A tyrosine sits one residue from the end of the SPOR domain of RlpA, an endolytic peptidoglycan transglycosylase from Pasteurella multocida. That domain is our target, and an 88-residue helical minibinder rests against the tyrosine's ring and the strand that carries it. All structures and binding outcomes here are computed, and none has been measured.

Target: EKYTTVYKIRILNLDSKKQAEKLISKLGREDIRADITVNQDKFDIYFGPFSDKSQVNDVKAQLRKLNYSKPLIVYT

Starting binder: SDEELKGLSEDEADDRKQDLILEKGVALANKEAKKLGIRVSKRDINAEYNRMLAEGKWASMSVKQIDKALAKRMRRLVRRLKKRLLNK

This is the structural model for those sequences.
Amino acid sequence: EKYTTVYKIRILNLDSKKQAEKLISKLGREDIRADITVNQDKFDIYFGPFSDKSQVNDVKAQLRKLNYSKPLIVYT
Amino acid sequence: SDEELKGLSEDEADDRKQDLILEKGVALANKEAKKLGIRVSKRDINAEYNRMLAEGKWASMSVKQIDKALAKRMRRLVRRLKKRLLNK
């Protein structure tokens, strides 16, 4: 079975879609795909995919400055 | 002990802890799978890793606590996979 690993960054437990959209806008990275999902009355954002771990680390640092939740590296 | 996190800022330790969880999880899952005579895919290991991180408890765990929790999770994962294979 062929397996391809890519990275994503997940932000958990935002209170509203507007809050998620505001975070995406504040990040200001139009070059990065962002998807908002609903998870048990909360909102999550997935950023990516990324193929470069150094870009993941840079984006996580930017997100920490903008968000109270820990950014999680996701492997798919 | 938390020697692997020594000297790191809080954010660096958090990132290192996430990396350690994946590294150790891969090793533990493959070890358990070998004991049971099956293979475990990276996709299944990654899914278990992603679930553990989303639960949030890892952030307050020591490395020793992480090792114990990972061993339990990966054994459970591999046993589920073996049971699934035997039912086919």
């Amino acid at each position: 079975e062929k397996y391809t690993t890519v990275y994503k960054i997940r932000i958990l437990n935002l209170d509203s879609k507007k809050q998620a959209e505001k975070l995406i806008s504040k990040l200001g990275r139009e070059d990065i795909r962002a998807d908002i999902t609903v998870n048990q009355d909360k909102f999550d954002i997935y950023f990516g995919p990324f193929s470069d771990k150094s870009q993941v680390n840079d984006v996580k640092a930017q997100l920490r400055k903008l968000n109270y939740s820990k950014p999680l590296i996701v492997y798919t | 002990s938390d020697e692997e996190l020594k000297g790191l800022s809080e954010d660096e330790a958090d990132d290192r802890k996430q990396d350690l969880i994946l590294e150790k999880g891969v090793a533990l899952a493959n070890k358990e799978a070998k004991k049971l005579g099956i293979r475990v895919s990276k996709r299944d290991i990654n899914a278990e890793y992603n679930r553990m991180l989303a639960e949030g408890k890892w952030a307050s765990m020591s490395v020793k606590q992480i090792d114990k929790a990972l061993a339990k999770r990966m054994r459970r994962l591999v046993r589920r996979l073996k049971k699934r294979l035997l039912n086919k």

At the start, the binder's Leu22, Asn46 and Tyr49 gather around that tyrosine, Tyr75. Its Gln18 and Asn50 hydrogen-bond to the strand's backbone, while aspartates on its first helix pair with target Lys53, Lys60 and Arg64. Each design is compared with the baseline, meaning the best design so far.

The L22Y/K42Q/Y49I design is predicted to bind far more strongly than the start, and it becomes the baseline. Binder Tyr22 keeps leucine's contact with target Tyr75 and adds a hydrogen bond to Thr5. Gln42 rests on target Tyr3, as the lysine did. Ile49 stays against Tyr75 but gives up the old tyrosine's packing and backbone hydrogen bond with target Ile73. The extra polar contact or a better fit around the ring could be responsible, but the swaps arrive together and share the credit.

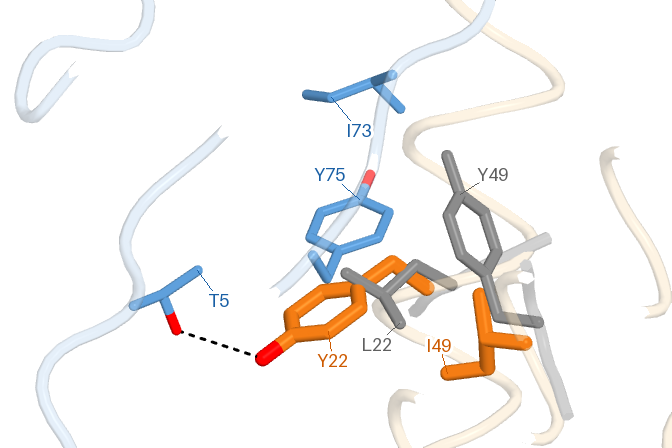
Y49I and L22Y near target Thr5, Ile73 and Tyr75, with old side chains in gray, new ones in orange and target residues in blue. Here and below, any dashes link polar atoms that lie close in one sampled model; a bond that most other predictions lack is treated as absent in the text.

Following Y22P/L53K, the binder is expected to hold the target far less tightly. No reliable bound structure emerges, so the explanation rests on general chemistry. Proline removes the ring that met target Tyr75 and probably disrupts the first helix, since it lacks a backbone NH. Lys53 on the binder also puts a charge where leucine grazed the target's hydrophobic Leu72 and Ile73.

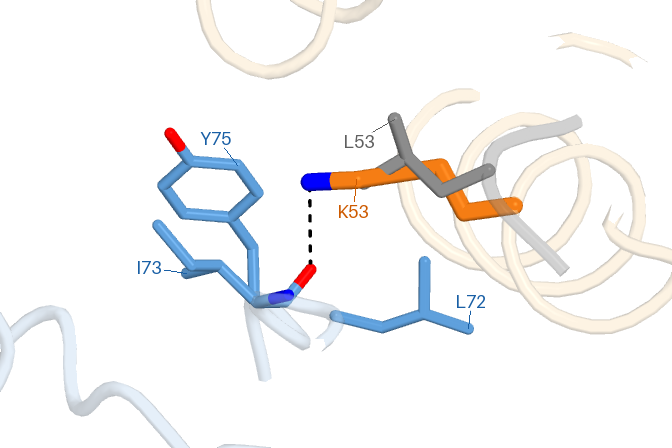
L53K beside target Leu72, Ile73 and Tyr75.

With A54S, the modelled binder appears to bind less tightly. Alanine and serine both only brush target Arg10, Leu12 and Leu72, so local contacts do not explain the drop. Serine's lower preference for helices may matter. Elsewhere, binder Asp14 shifts from target Lys70 to Arg64, and Asn46 moves its hydrogen bond from target Tyr3 to Thr5.

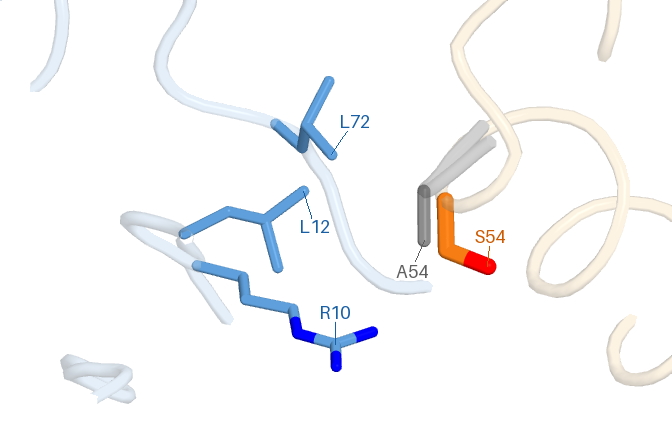
A54S with target Arg10, Leu12 and Leu72.

In predicted binding, L20Q/R51D underperforms the baseline. Neither position makes lasting contact with the target, before or after, though binder Asp14 stops packing against target Lys70 and Asn46 loses its hydrogen bond to target Tyr3. The cause may be indirect, as aspartate reverses the charge at position 51 and is a poor helix former.

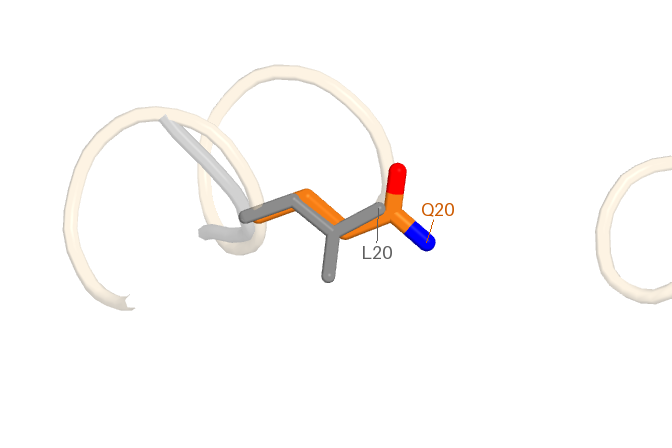
L20Q, with no target residue near enough to draw.

The thing to know about D15Y/Q42V/I49V is that it greatly weakens the predicted interaction. Binder Asp15 formed salt bridges with Lys60 and Arg64 on a target helix. Tyr15 lies against target Asn57, Lys60 and Ile73 and hydrogen-bonds to Asn57, but offers no negative charge. Val42 and Val49 still touch target Tyr3 and Tyr75, respectively. Lost charge pairing is a plausible cause, although the branched valines could also destabilize the binder's second helix.

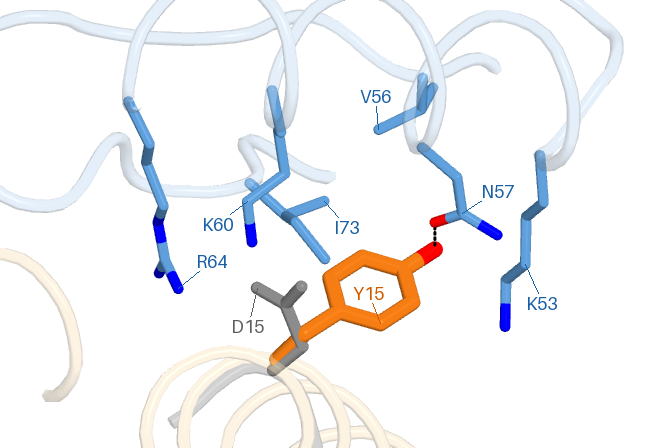
D15Y among target Lys53, Val56, Asn57, Lys60, Arg64 and Ile73.

By our estimate, D19E leaves binding about the same, so Asp19 stays. The longer glutamate preserves the salt bridge with target Lys53 and adds some packing there, while the binder loses hydrogen bonds to target Pro71 and Tyr3. Either acid seems able to serve this flexible lysine.

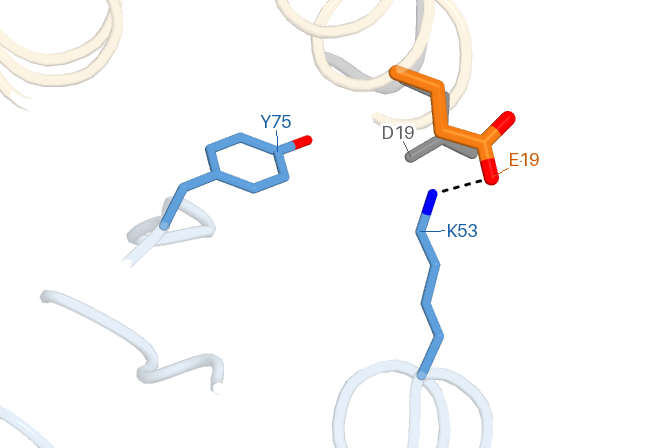
D19E near target Lys53 and Tyr75.

It seems from the calculations that D11T binds about as strongly as the baseline, and the swap is not kept. Thr11 still leans on target Arg64, without aspartate's salt bridge. That charge may be dispensable because binder Asp15 also pairs with Arg64, or because new contacts from binder Tyr22 and Val26 to target Tyr3 compensate.

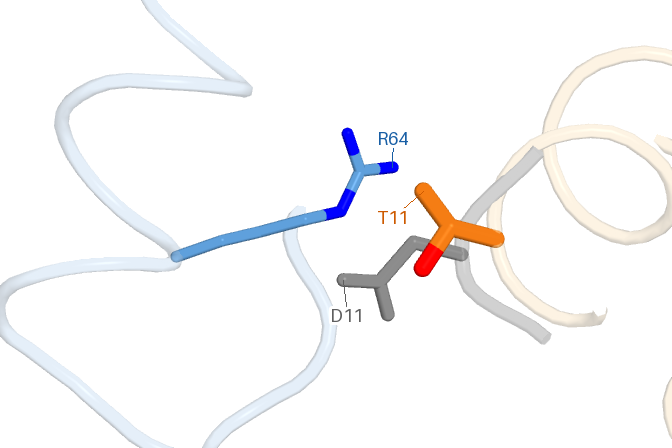
D11T next to target Arg64.

After Q18S/N46M, binding is expected to be far weaker, and the binder cannot be placed on the target with any certainty. Gln18 had hydrogen-bonded to target Lys60 and the backbone of Pro71 and Ile73, a span serine is probably too short to cover. Asn46 had hydrogen-bonded to target Tyr3, a role that methionine suits poorly. Either loss, or both, could be responsible.

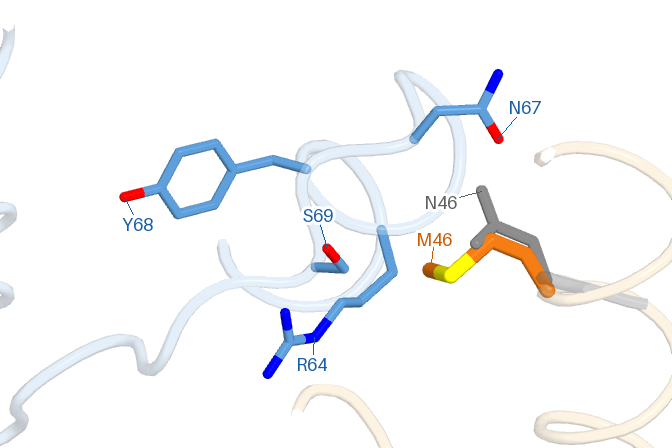
N46M, with the old binder overlaid on the new pose, near target Arg64, Asn67, Tyr68 and Ser69.

With W58F, the binder appears in the prediction to bind slightly more tightly, making this the new baseline. From its loop, Phe58 covers target Leu72 just as tryptophan did, so the smaller ring seems sufficient for this hydrophobic spot. Meanwhile, binder Asp14 leaves target Lys70 for a salt bridge with Arg64. Neither change clearly accounts for the small gain.

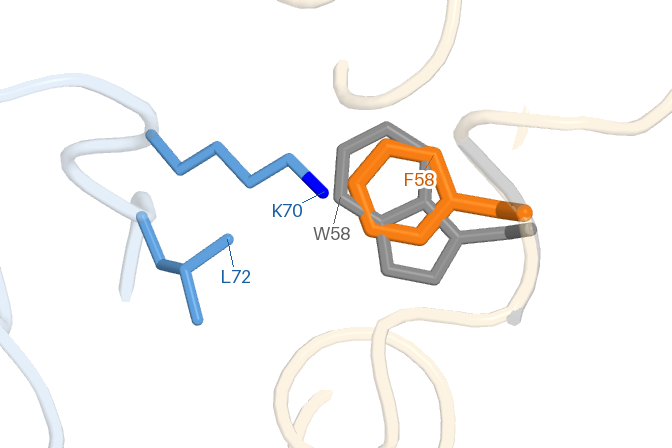
W58F beside target Lys70 and Leu72.

The computed binding of Y22H/L36M/N87S roughly parallels the baseline, which stays in place. His22 keeps a ring against target Tyr75 and hydrogen-bonds to Thr4, suggesting that histidine can stand in for tyrosine here. Binder positions 36 and 87 have no persistent contact with the target in either form.

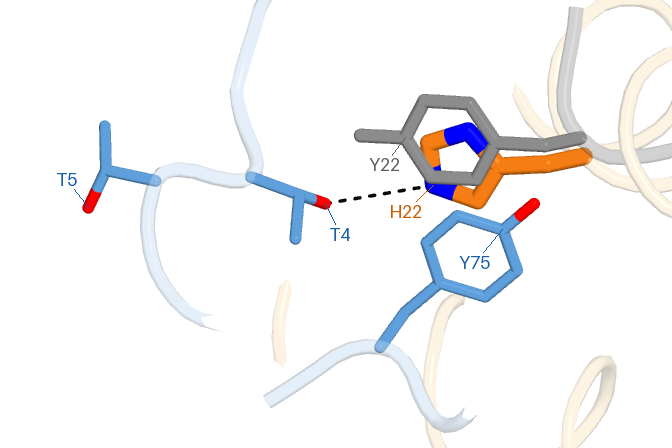
Y22H with target Thr4, Thr5 and Tyr75.

Y22R, made alone, weakens the predicted interaction. Locally it looks reasonable, since Arg22 still lies against target Tyr75 and gains a hydrogen bond to the backbone of Ile73. Farther along the helix, however, binder Asp11 and Asp14 lose their salt bridges with target Arg64, and Gln18 loses its bond to target Lys60. Accommodating the arginine may shift the helix at a net cost.

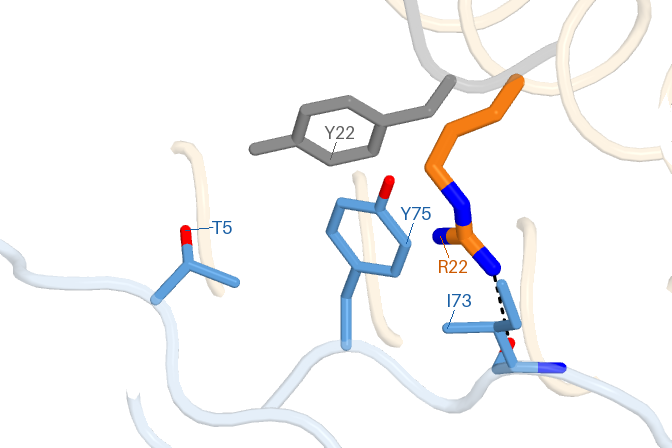
Y22R near target Thr5, Ile73 and Tyr75.

We estimate that D14Y/Y22R boosts binding slightly, and both swaps enter the baseline. Tyr14 trades aspartate's salt bridge with target Arg64 for packing against Lys70 and a hydrogen bond to that lysine's backbone. Arg22 again reaches target Ile73 and Tyr75, while binder Asp19 and Ile49 lose their hold on target Lys53 and Tyr75, respectively. Because Y22R alone scored below the same baseline, the recovery can be assigned to D14Y, at least alongside Arg22. Tyrosine plausibly suits this target loop by offering both a broad face for packing and a hydroxyl for the backbone.

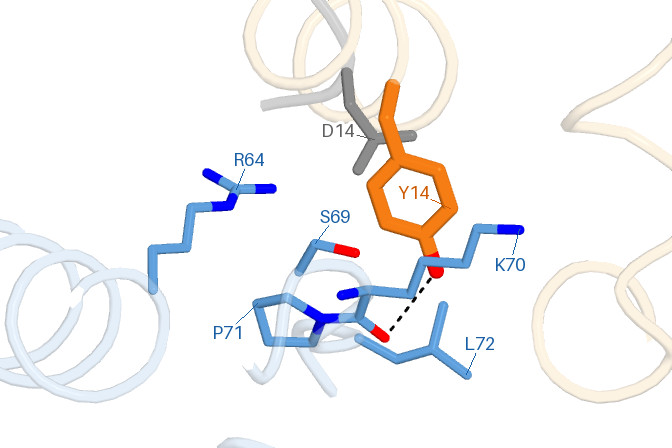
D14Y with target Arg64, Ser69, Lys70, Pro71 and Leu72.

The Y14W/R22Y/L53F design seems, as modelled, to bind about as strongly as the baseline, and is not carried forward. Trp14 covers target Lys70 and Leu72 and bonds to the backbone of Pro71 instead of Lys70. Phe53 settles against target Leu72, Ile73 and Tyr75, a strand that leucine hardly reached. In exchange, Tyr22 lacks arginine's bond to target Ile73, and Gln18 loses its bond to target Pro71. The gains and losses may simply cancel.

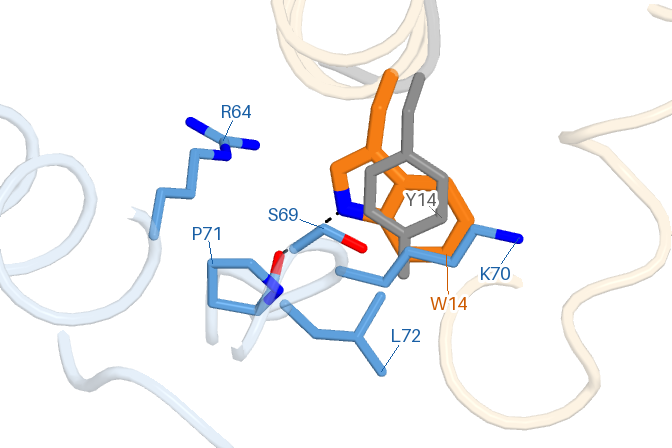
Y14W beside target Arg64 and the stretch from Ser69 to Leu72.

Following Q18I/Q42K, the binder is predicted to bind far less tightly. Ile18 touches target Ile73 and Tyr75, but its hydrocarbon side chain cannot replace glutamine's hydrogen bonds to the backbone of Pro71 and Ile73. Binder Arg22 loses its backbone bond too. Lys42 leaves target Tyr3 for the backbone of Glu1. Stripping polar partners from the strand's edge is a likely cost, though the lysine may contribute.

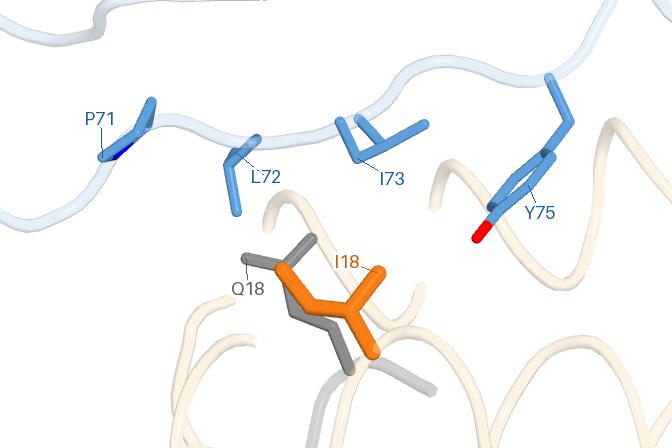
Q18I against target Pro71, Leu72, Ile73 and Tyr75.

With Y14N/R22F/Q42D, computed binding appears weaker. The short Asn14 scarcely reaches target Lys70, forfeiting tyrosine's packing and backbone bond. Phe22 retains contact with target Tyr75 but cannot hydrogen-bond to Ile73, and Asp42 stays on target Tyr3. Binder Gln18 picks up bonds to target Lys60 and Tyr75, apparently too little to make up the difference.

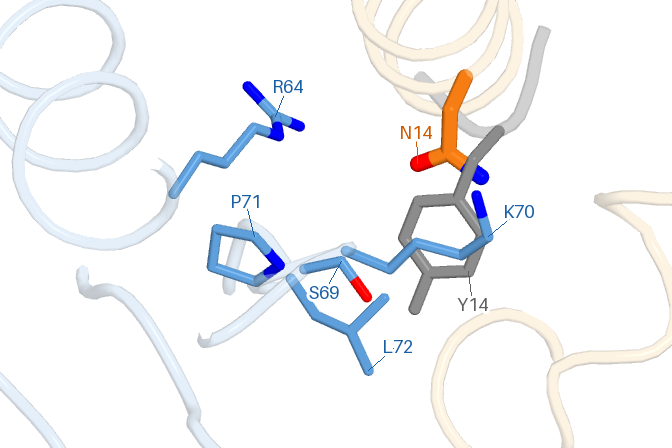
Y14N near target Arg64, Ser69, Lys70, Pro71 and Leu72.

The predicted binding of Q42T/N46L/N50E falls far short of the baseline, with no dependable arrangement of the complex. These swaps replace the amides through which the binder's second helix met target Tyr3, Val74 and Tyr75. Leucine cannot reproduce Asn46's hydrogen bond to Tyr3, and glutamate, longer and lacking an amide NH, may fit Tyr75's backbone poorly in place of Asn50. The individual effects cannot be separated.

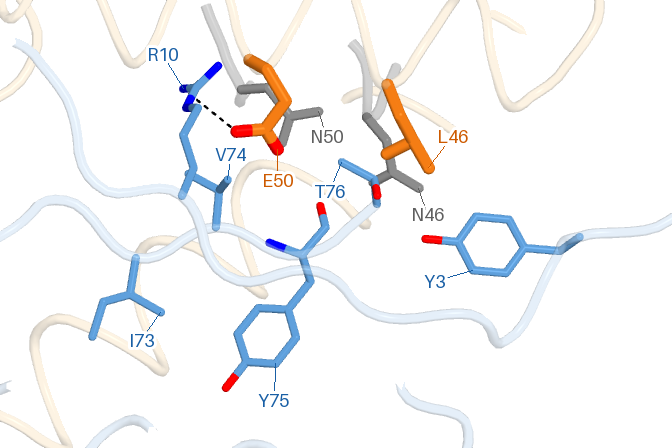
N50E and N46L with target Tyr3, Arg10, Ile73, Val74, Tyr75 and Thr76.

The best design overall is the one reached with D14Y/Y22R. It differs from the start by D14Y/L22R/K42Q/Y49I/W58F, has a confidently modelled interface and is predicted to bind far more strongly.

Final binder: SDEELKGLSEDEAYDRKQDLIREKGVALANKEAKKLGIRVSQRDINAEINRMLAEGKFASMSVKQIDKALAKRMRRLVRRLKKRLLNK

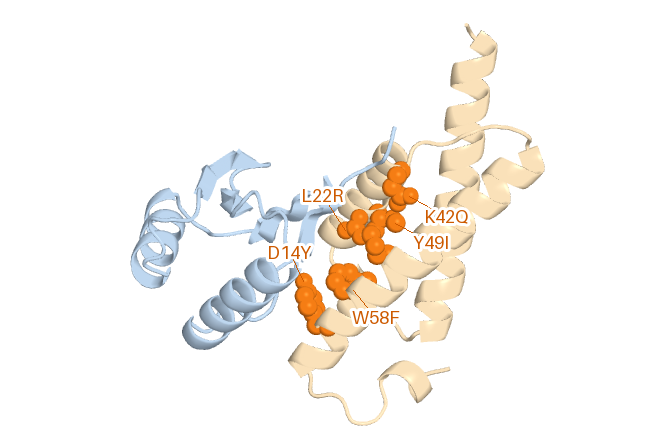
The final complex, with the target in pale blue, the binder in pale orange and side chains that differ from the start as orange spheres.

Against this target, the predictions favor a binder that hydrogen-bonds to the exposed backbone from Lys70 to Tyr75 while covering the side chains along it. Amides appear central: binder Gln18 serves target Pro71 and Ile73, Asn50 serves Tyr75, and Asn46 reaches over to Tyr3, where binder Gln42 also rests. Every design that replaces Gln18, Asn46 or Asn50 does far worse, though each carries more than one swap.

Around those amides, the predictions favor an aromatic hydrogen-bond donor at binder position 14, phenylalanine at 58 over target Leu72, and an acid at 15 facing target Lys60 and Arg64. Position 22 calls for a large side chain against target Tyr75, such as tyrosine or histidine, or arginine when Tyr14 accompanies it. Ile49 belongs to the most successful set of swaps, but its own contribution is unresolved. There is more freedom at 11, which accepts threonine, and at 19, which takes either acid.

The predictions argue against giving up the backbone hydrogen bonds or the charge at 15 in return for extra packing. They also suggest avoiding proline and other poor helix formers within the binder's helices, even at positions that hardly meet the target.